# Fitting a Nanobody to a Plasmid Stabilization Protein

How does a binder cover an oily surface with charges scattered through it? Burying nonpolar side chains is generally favorable, but stripping water from a polar group is costly unless it finds a new partner. The target, a plasmid stabilization system protein from Verrucomicrobiota, poses this problem across a site built from helices and strands.

Target sequence: MIRELLRSDYFAADFEIAYAWYWRTAGESIARRYLEAVIRSVESLQRIPGQGRPRYFSHPELADIRSWRVAPPFDAHLVFYRCSENAVLLFRLLHGRRNLPSRLLEPPSAD

Starting nanobody (VHH): QVQLQESGGGLVQAGGSLRLSCTTSGFYLIPVISSWFRQAPGEEREFVGAILDVVGLTDYADSVKGRFTISRDNAKNTFYLQMNSLKTEDTAVYYCARTEGGMRRERAAVWGQGTQVTVSS

Predicted starting complex, target first:
């Protein structure tokens, strides 16, 4: 039984900001490869949601969150998600690992 | 599943303008890229333009740059193709799509049924 794949509005905005950055700085071909890598990565989580690393942040709103790296060569990008028996919820898509608790709670920003 | 409905096609004289609408519902997979394609009789389907849903980054085929503009109304789940300075070679069936393969790719697209645009001289 395949779990339902859901995404927050924040995840969608995170993705579009990153996609636009690659488009602007590296061109359509690289942006497309990033998009394909994100798709492959979230489809893998849909099949095997337990493969991501559990994260233990102290903030209550960040309980039960897992992270999963986007497929190479985009593995500096992390998918943050939660899972249940019936669904995988994609919460955030962030580049890099600094200040993660605050960045996870802040709205997406293009600038 | 994403559902798409085009409207706004018709007959227009060369040099004229027309606005197409595409109403969308549901999101299944990310990213969500809103696109327009067209197909003239006996031709392959060709990319016209695309827009990202949130940040509004656009891309256009060279043949329509400066004449066509894509925009969106998030409150109505609708995106538009404003076509200005129409030429007879713009005559085609216009399709809206939600694509998963990039802004210029039609791969893994959900397609609307199409709306005819006919530009007369």
């Amino acid at each position: 039984m395949i779990r339902e794949l859901l995404r927050s509005d924040y995840f969608a905005a995170d993705f579009e900001i990153a996609y636009a950055w690659y488009w602007r700085t590296a061109g359509e071909s690289i942006a497309r490869r990033y998009l394909e890598a994100v798709i492959r990565s979230v489809e893998s989580l849909q099949r095997i949601p337990g493969q991501g690393r559990p994260r233990y942040f102290s903030h209550p709103e960040l309980a039960d969150i897992r992270s999963w790296r986007v497929a190479p060569p985009f593995d500096a990008h992390l998918v943050f998600y939660r899972c249940s028996e019936n669904a995988v919820l994609l919460f955030r898509l962030l580049h890099g690992r600094r200040n993660l608790p605050s960045r996870l709670l802040e709205p997406p920003s293009a600038d | 599943q994403v559902q798409l409905q085009e409207s706004g096609g018709g007959l227009v004289q060369a040099g004229g303008s027309l606005r197409l609408s595409c109403t969308t519902s549901g999101f299944y997979l990310i990213p969500v890229i809103s696109s327009w394609f067209r197909q003239a009789p006996g031709e392959e389907r060709e990319f016209v333009g695309a827009i990202l849903d949130v940040v509004g980054l656009t891309d256009y085929a060279d043949s329509v740059k400066g004449r066509f503009t894509i925009s969106r109304d998030n409150a109505k789940n609708t995106f538009y193709l404003q076509m200005n300075s129409l030429k007879t070679e713009d005559t085609a069936v216009y399709y809206c799509a939600r694509t998963e393969g990039g802004m210029r790719r039609e791969r893994a697209a959900v397609w609307g049924q199409g709306t005819q645009v006919t530009v007369s001289s």

All structures and binding effects here are computed, and only experiments could confirm them. Numbering runs sequentially along each chain, without an antibody scheme. Substitutions lie in the nanobody's binding loops, CDR1 to CDR3, and residues are the binder's unless assigned to the target. Each mutant is compared with the parent sequence, the best design so far.

## Proline 31 to tryptophan

Problem: What does a much larger ring do in CDR1?

Solution: Computed binding goes up, and the mutant becomes the parent sequence. Pro31 rests against target Phe15, Leu35 and Ile39. Tryptophan keeps these partners and reaches target Phe11, Val38 and Val42, probably burying more nonpolar surface.

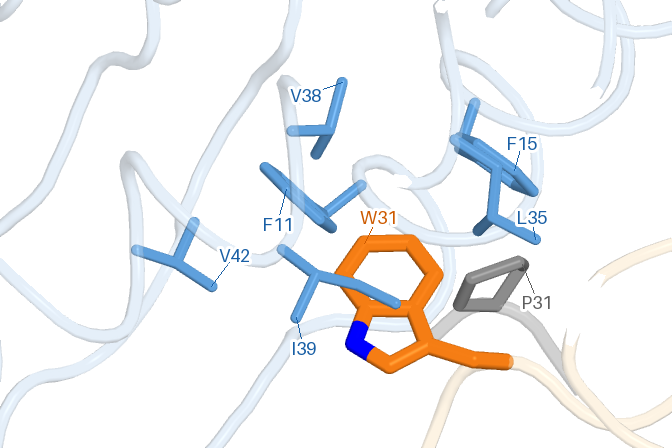
Proline 31 (gray) to tryptophan (orange), with target Phe11, Phe15, Leu35, Val38, Ile39 and Val42 in blue. In every panel, a dashed line is a polar contact in that particular model; the text goes by what most predictions agree on, which may be fewer bonds.

## Phenylalanine 27 to isoleucine, leucine 29 to serine, tryptophan 31 to proline

Problem: What happens when three CDR1 side chains shrink?

Solution: The modelled interaction gets stronger, and all three substitutions carry forward. In the parent sequence, neither Phe27 nor Leu29 holds a consistent contact. Now Ile27 meets target Arg7, while Ser29 lies against target Leu5 and Leu6 and hydrogen bonds to the backbone of the former.

Pro31 retains only target Phe15, but Ile30 trades target Arg7 for Ile39 and Glu43, and Ile33 gains target Tyr19. The whole loop may sit better, though no single substitution can take the credit.

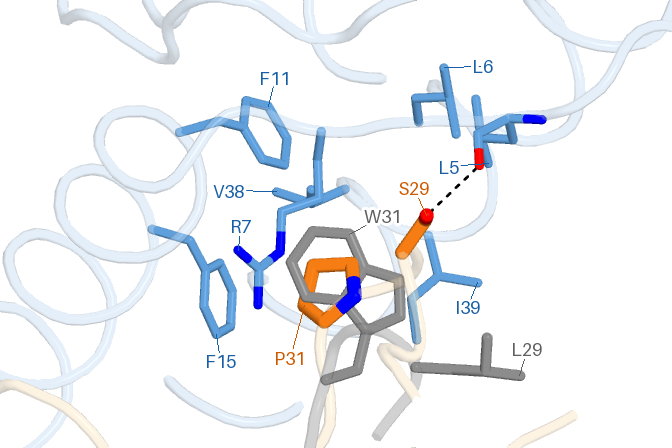
Tryptophan 31 to proline and leucine 29 to serine, near target Leu5, Leu6 and Phe15.

## Serine 29 to asparagine, proline 31 to glutamine, glycine 102 to leucine

Problem: How do two CDR1 amides and a CDR3 leucine fare?

Solution: Predicted binding is far weaker, so the parent sequence stays. No reliable bound structure emerges. Replacing Ser29 may break its bond to target Leu5, and leucine may crowd target Tyr19, Arg32 and Leu35, which Gly102 only brushes.

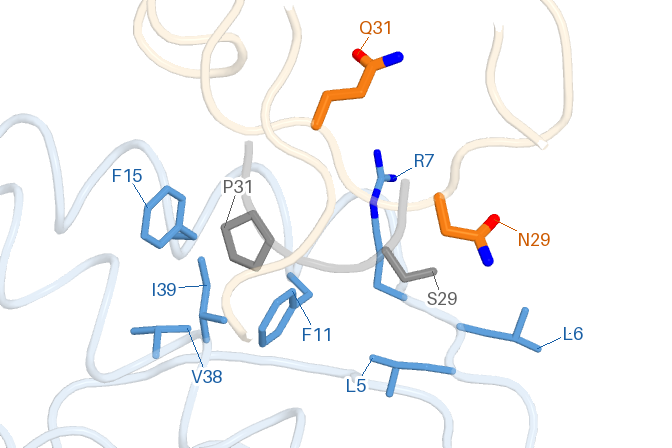
Serine 29 to asparagine and proline 31 to glutamine, overlaid on the parent pose near target Leu5 and Phe15.

## Tyrosine 28 to arginine, valine 54 to leucine, leucine 57 to isoleucine

Problem: What follows from a positive charge in CDR1 and two conservative CDR2 substitutions?

Solution: The calculation strongly disfavors this mutant and cannot place it securely. In the parent sequence, Val54 fits against target Ala13 and Glu16, and Leu57 against target Ala20 and Trp23. New shapes might spoil those fits, or Arg28 might repel target Arg7, which Tyr28 grazes.

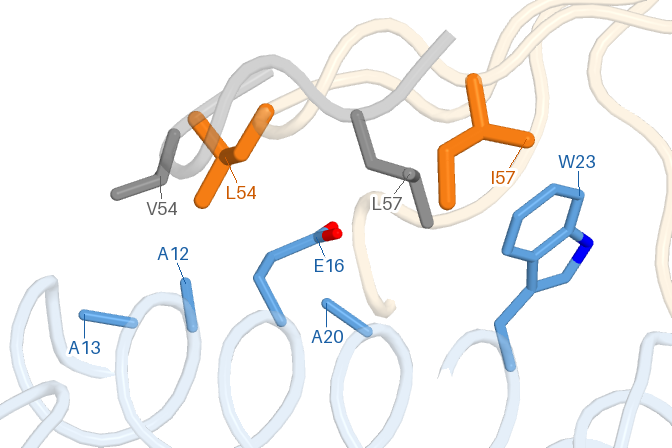
Valine 54 to leucine and leucine 57 to isoleucine, beside target Ala13, Glu16, Ala20 and Trp23.

## Serine 29 to glycine, leucine 57 to tyrosine

Problem: What if CDR1 loses a side chain while CDR2 gains a ring?

Solution: Computed binding drops sharply, leaving the pose uncertain. Glycine lacks serine's hydroxyl beside target Leu5, and tyrosine may be too bulky for leucine's place against target Ala20 and Trp23. Either could be responsible.

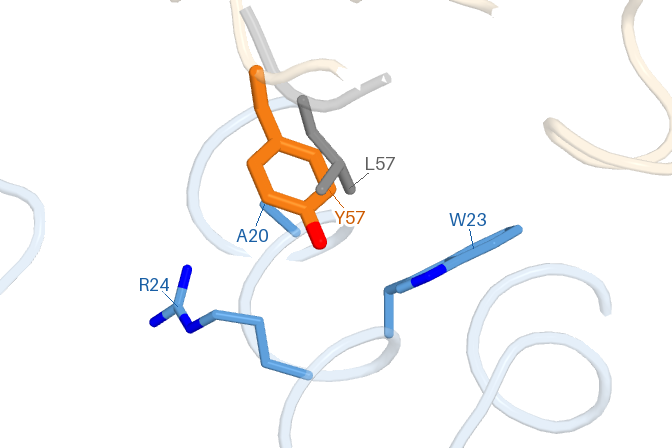
Leucine 57 to tyrosine, with target Ala20, Trp23 and Arg24.

## Leucine 52 to valine, leucine 57 to methionine, glycine 101 to leucine

Problem: How does redistributing nonpolar bulk across CDR2 and CDR3 affect binding?

Solution: The mutant is predicted to bind much more weakly, with no dependable pose. The original leucines cover target Glu16, Tyr19, Ala20 and Trp23, and their replacements may fit less closely. Gly101 skims target Arg32, Leu35 and Glu36, where leucine may lack room.

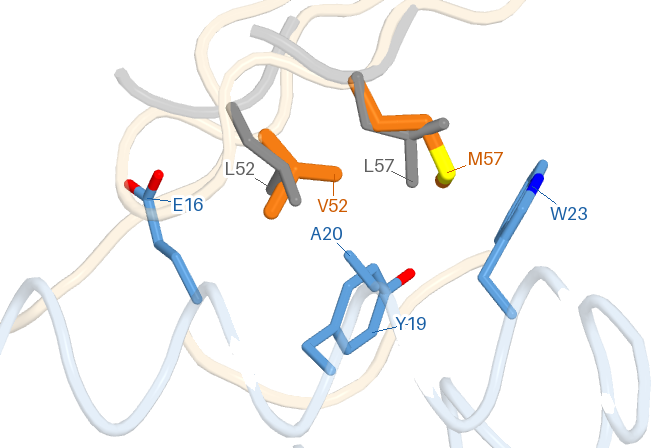
Leucine 57 to methionine and leucine 52 to valine, overlaid on the parent pose near target Glu16, Tyr19 and Trp23.

## Valine 55 to proline, glycine 102 to tyrosine, methionine 103 to glycine

Problem: Suppose CDR2 stiffens and bulk shifts along CDR3. What results?

Solution: The modelled interaction gets far weaker, and its geometry is unresolved. Val55 makes a backbone hydrogen bond with target Glu16, which proline, lacking an amide hydrogen, could not donate. Glycine also removes the methionine side chain lying on target Tyr19 and Trp23.

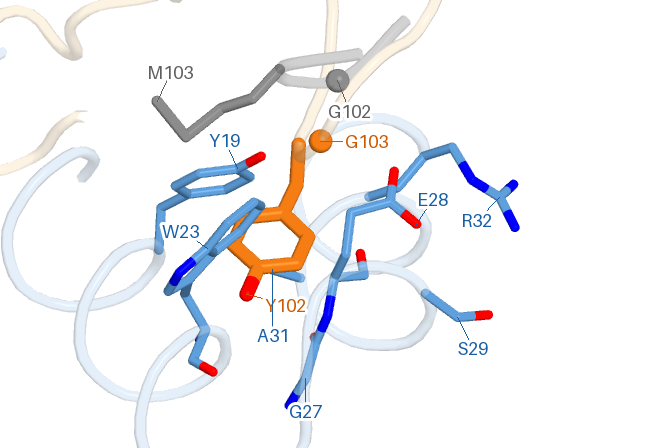
Glycine 102 to tyrosine and methionine 103 to glycine, overlaid on the parent pose near target Tyr19, Trp23 and Arg32.

## Leucine 52 to asparagine

Problem: What does a polar side chain of similar size do in CDR2?

Solution: Computed binding falls steeply, and no convincing pose remains. Leu52 presses against target Glu16 and Tyr19. Because this substitution stands alone, it suggests that nonpolar packing matters here, and that an amide cannot repay the cost of shedding water.

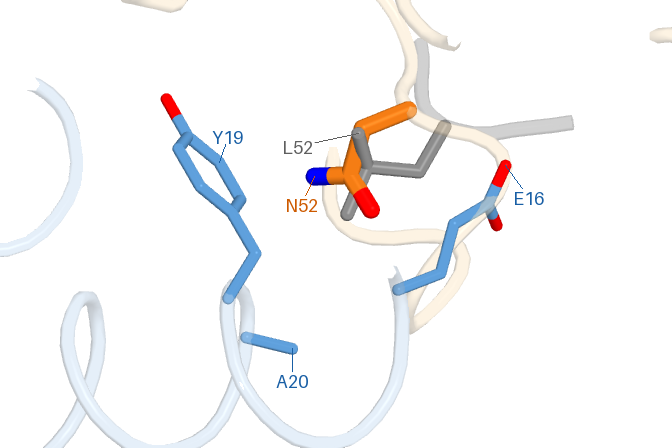
Leucine 52 to asparagine, overlaid on the parent pose beside target Glu16, Tyr19 and Ala20.

## Isoleucine 30 to phenylalanine, valine 55 to proline, methionine 103 to leucine

Problem: What comes of one nonpolar exchange in each loop?

Solution: The combination is heavily disfavored by the calculation, which finds no trustworthy placement. Ile30 normally contacts target Ile39 and Glu43, and Met103 target Tyr19 and Trp23. Altered shapes could disturb either patch, while proline again threatens the bond to target Glu16.

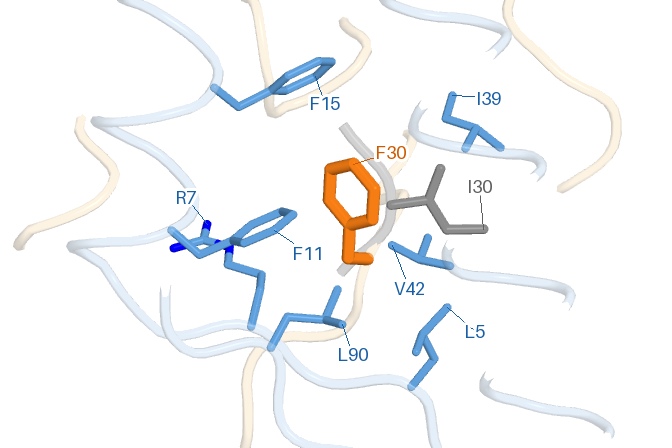
Isoleucine 30 to phenylalanine, among target Phe11, Phe15, Ile39 and Val42.

## Methionine 103 to glycine

Problem: What happens when only this CDR3 side chain is removed?

Solution: Predicted binding is much weaker, with no well-defined complex. Met103 lies against target Tyr19 and Trp23 and makes a backbone hydrogen bond with that tyrosine. Flexible, sulfur-bearing methionine suits aromatic faces, so glycine probably sacrifices packing and may also loosen the loop.

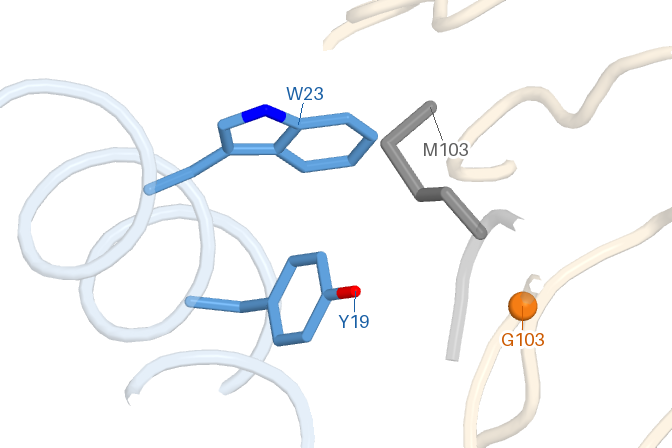
Methionine 103 to glycine, beside target Tyr19 and Trp23.

## Serine 29 to phenylalanine, proline 31 to valine, methionine 103 to tryptophan

Problem: How does the site respond to more hydrophobic surface in CDR1 and CDR3?

Solution: Computed binding goes far down, and the new contacts cannot be assigned. The substitutions alter residues that meet target Leu5, Phe15, Tyr19 and Trp23. The large rings may not fit, but their effects cannot be separated from valine's.

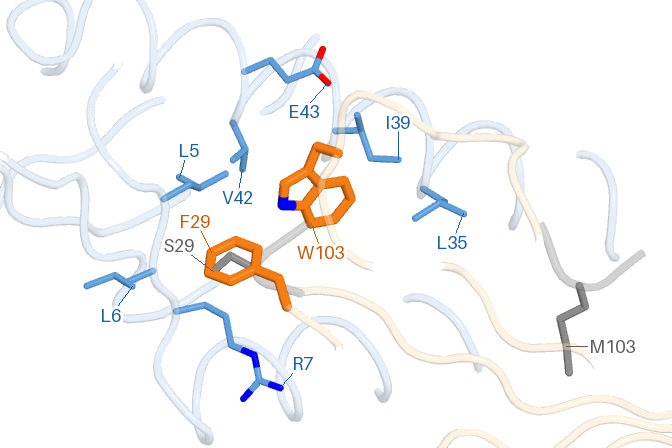
Serine 29 to phenylalanine and methionine 103 to tryptophan, with target Leu5, Leu6, Leu35 and Ile39.

## Glutamate 100 to phenylalanine

Problem: What does exchanging a CDR3 charge for a ring accomplish?

Solution: Predicted binding is essentially unchanged, and the parent sequence stays. Both side chains touch target Ile39, while in the mutant Ile30 loses target Ile39 and Glu43. Any benefit from the ring may be offset by that loss.

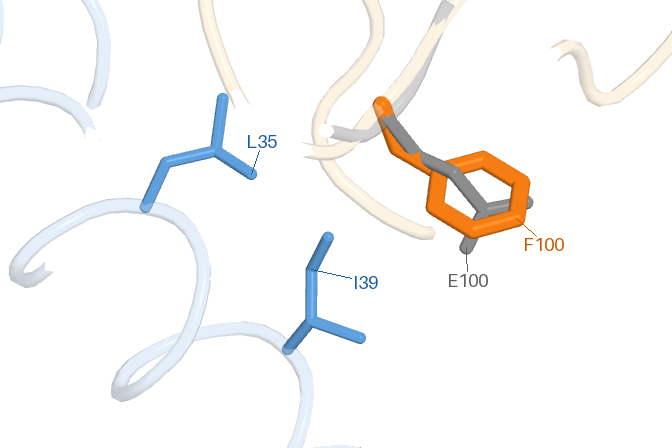
Glutamate 100 to phenylalanine, near target Leu35 and Ile39.

## Tyrosine 28 to glutamate, arginine 105 to glutamine

Problem: What if CDR1 gains a negative charge and CDR3 loses a positive one?

Solution: The mutant is predicted to bind more tightly and becomes the parent sequence. Glu28 forms a backbone hydrogen bond with target Arg7, which tyrosine hardly reaches. Gln105 keeps contact with target Arg32 without setting two positive charges side by side.

Pro31 also gains target Ile39, while Ser29 loses target Leu6 and Ile30 loses target Glu43. Better charge matching is a plausible explanation, though the credit belongs to the pair.

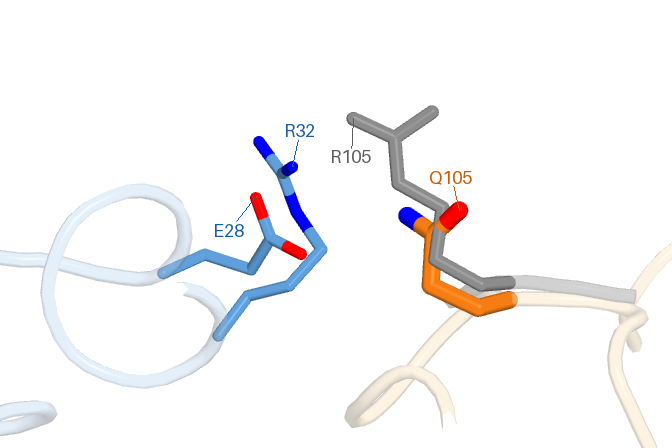
Arginine 105 to glutamine, with target Glu28 and Arg32.

## Glutamate 100 to lysine

Problem: What does reversing this CDR3 charge do?

Solution: The calculation favors it, and lysine joins the parent sequence. Either residue only grazes target Leu35 and Ile39, and Ser29 regains target Leu6, so contacts explain little. Since neutral phenylalanine makes no clear difference here, longer-range attraction to acidic target residues is one possibility.

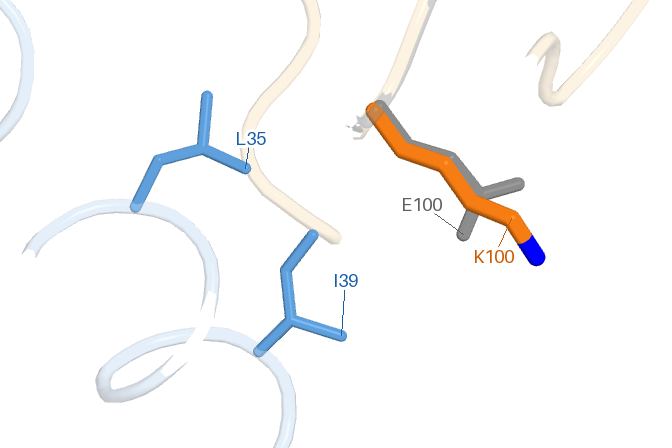
Glutamate 100 to lysine, near target Leu35 and Ile39.

## Serine 29 to tryptophan

Problem: How does the largest side chain fare at this CDR1 position?

Solution: The modelled interaction gets much weaker, so serine stays. Tryptophan touches target Leu5, Ile39, Val42 and Leu90, but gives up target Leu6 and the hydrogen bond to the target's Leu5 backbone. Pro31 also loses target Val38, and Ile33 loses target Leu35. The new packing apparently cannot replace a polar anchor and a well-seated loop.

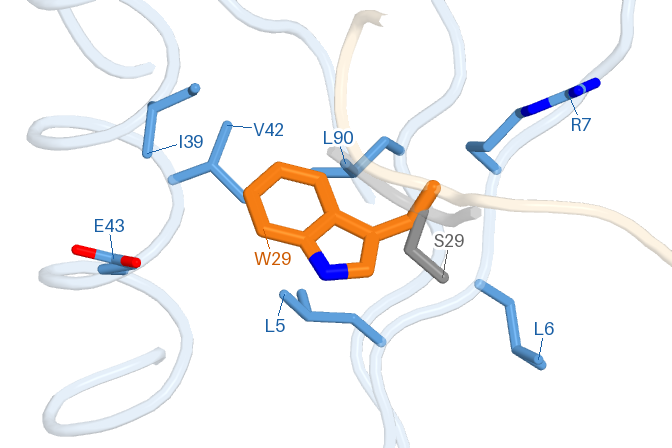
Serine 29 to tryptophan, among target Leu5, Ile39, Val42 and Leu90.

## Isoleucine 27 to glutamine, valine 55 to tyrosine

Problem: What follows from an amide in CDR1 and a phenol in CDR2?

Solution: Predicted binding is far weaker. Gln27 touches target Arg7 more fully than isoleucine does. Tyr55 keeps the backbone hydrogen bond with target Glu16 and contact with target Ile17, but loses valine's packing against that glutamate. These modest changes do not explain so large a drop.

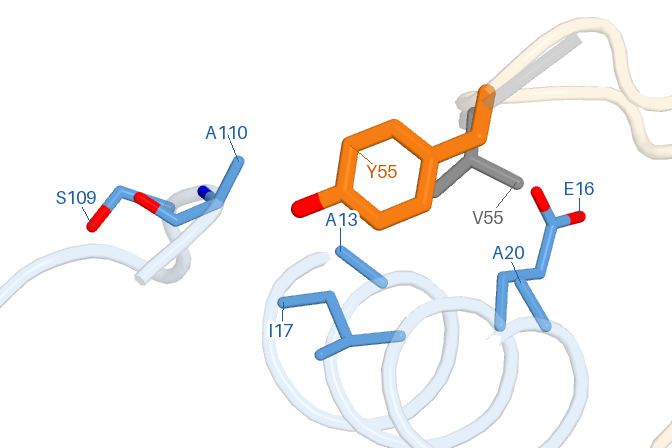
Valine 55 to tyrosine, beside target Ala13, Glu16, Ile17 and Ala20.

## Isoleucine 33 to glutamine, glycine 102 to phenylalanine, methionine 103 to aspartate

Problem: What if CDR1 and CDR3 each gain a polar group, and CDR3 a ring?

Solution: Computed binding declines greatly, without a credible pose. Ile33 covers target Tyr19 and Leu35, and Met103 covers target Tyr19 and Trp23. Polar replacements probably suit these surfaces poorly, and phenylalanine may overfill the space beside glycine.

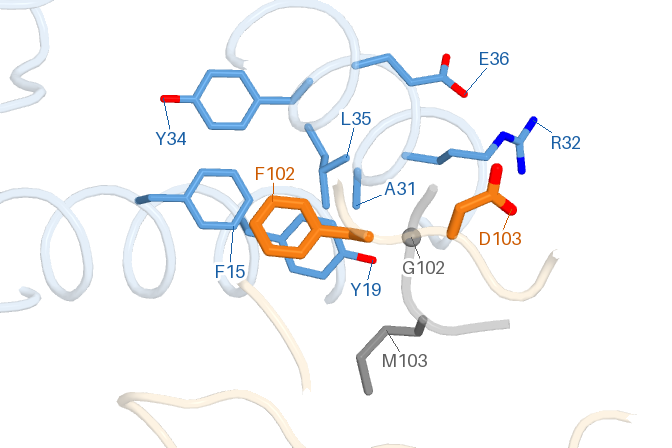
Glycine 102 to phenylalanine and methionine 103 to aspartate, overlaid on the parent pose near target Tyr19, Arg32 and Leu35.

## What does this target want?

The best design overall is the mutant that introduces Lys100: QVQLQESGGGLVQAGGSLRLSCTTSGIESIPVISSWFRQAPGEEREFVGAILDVVGLTDYADSVKGRFTISRDNAKNTFYLQMNSLKTEDTAVYYCARTKGGMRQERAAVWGQGTQVTVSS

It differs from the start by Ile27, Glu28, Ser29, Lys100 and Gln105. Its predicted binding is far stronger, and its interface is modelled with confidence.

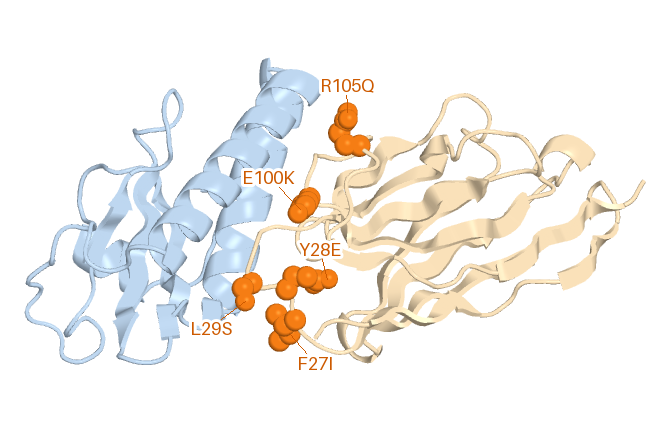
The final complex, with the target pale blue, the binder pale orange and side chains differing from the start as orange spheres.

In CDR1, the predictions favor a small hydrogen-bonding residue, Ser29, against the target's Leu5 backbone, with nonpolar Ile30, Pro31 and Ile33 covering the helices. Tryptophan 31 helps in the starting loop, but the best combination uses proline.

In CDR2, they favor nonpolar Leu52 beside target Tyr19, and the model retains backbone hydrogen bonds from positions 53 to 55 to target Glu16. Leu57 and CDR3's Met103 both cover target Trp23. Single substitutions support the importance of Ser29, Leu52 and Met103, whereas the case for Val55, Leu57, Gly101 and Gly102 rests on combined changes.

Among polar positions, the calculation prefers Lys100, along with the pairing of Glu28 near target Arg7 and neutral Gln105 near target Arg32. In the final model, Gln105 also hydrogen bonds to the target's own Glu28. The predictions argue against a large ring at 29, a polar amide at 52 and removing the side chain at 103, and more tentatively against proline at 55 or bulk at 101 and 102.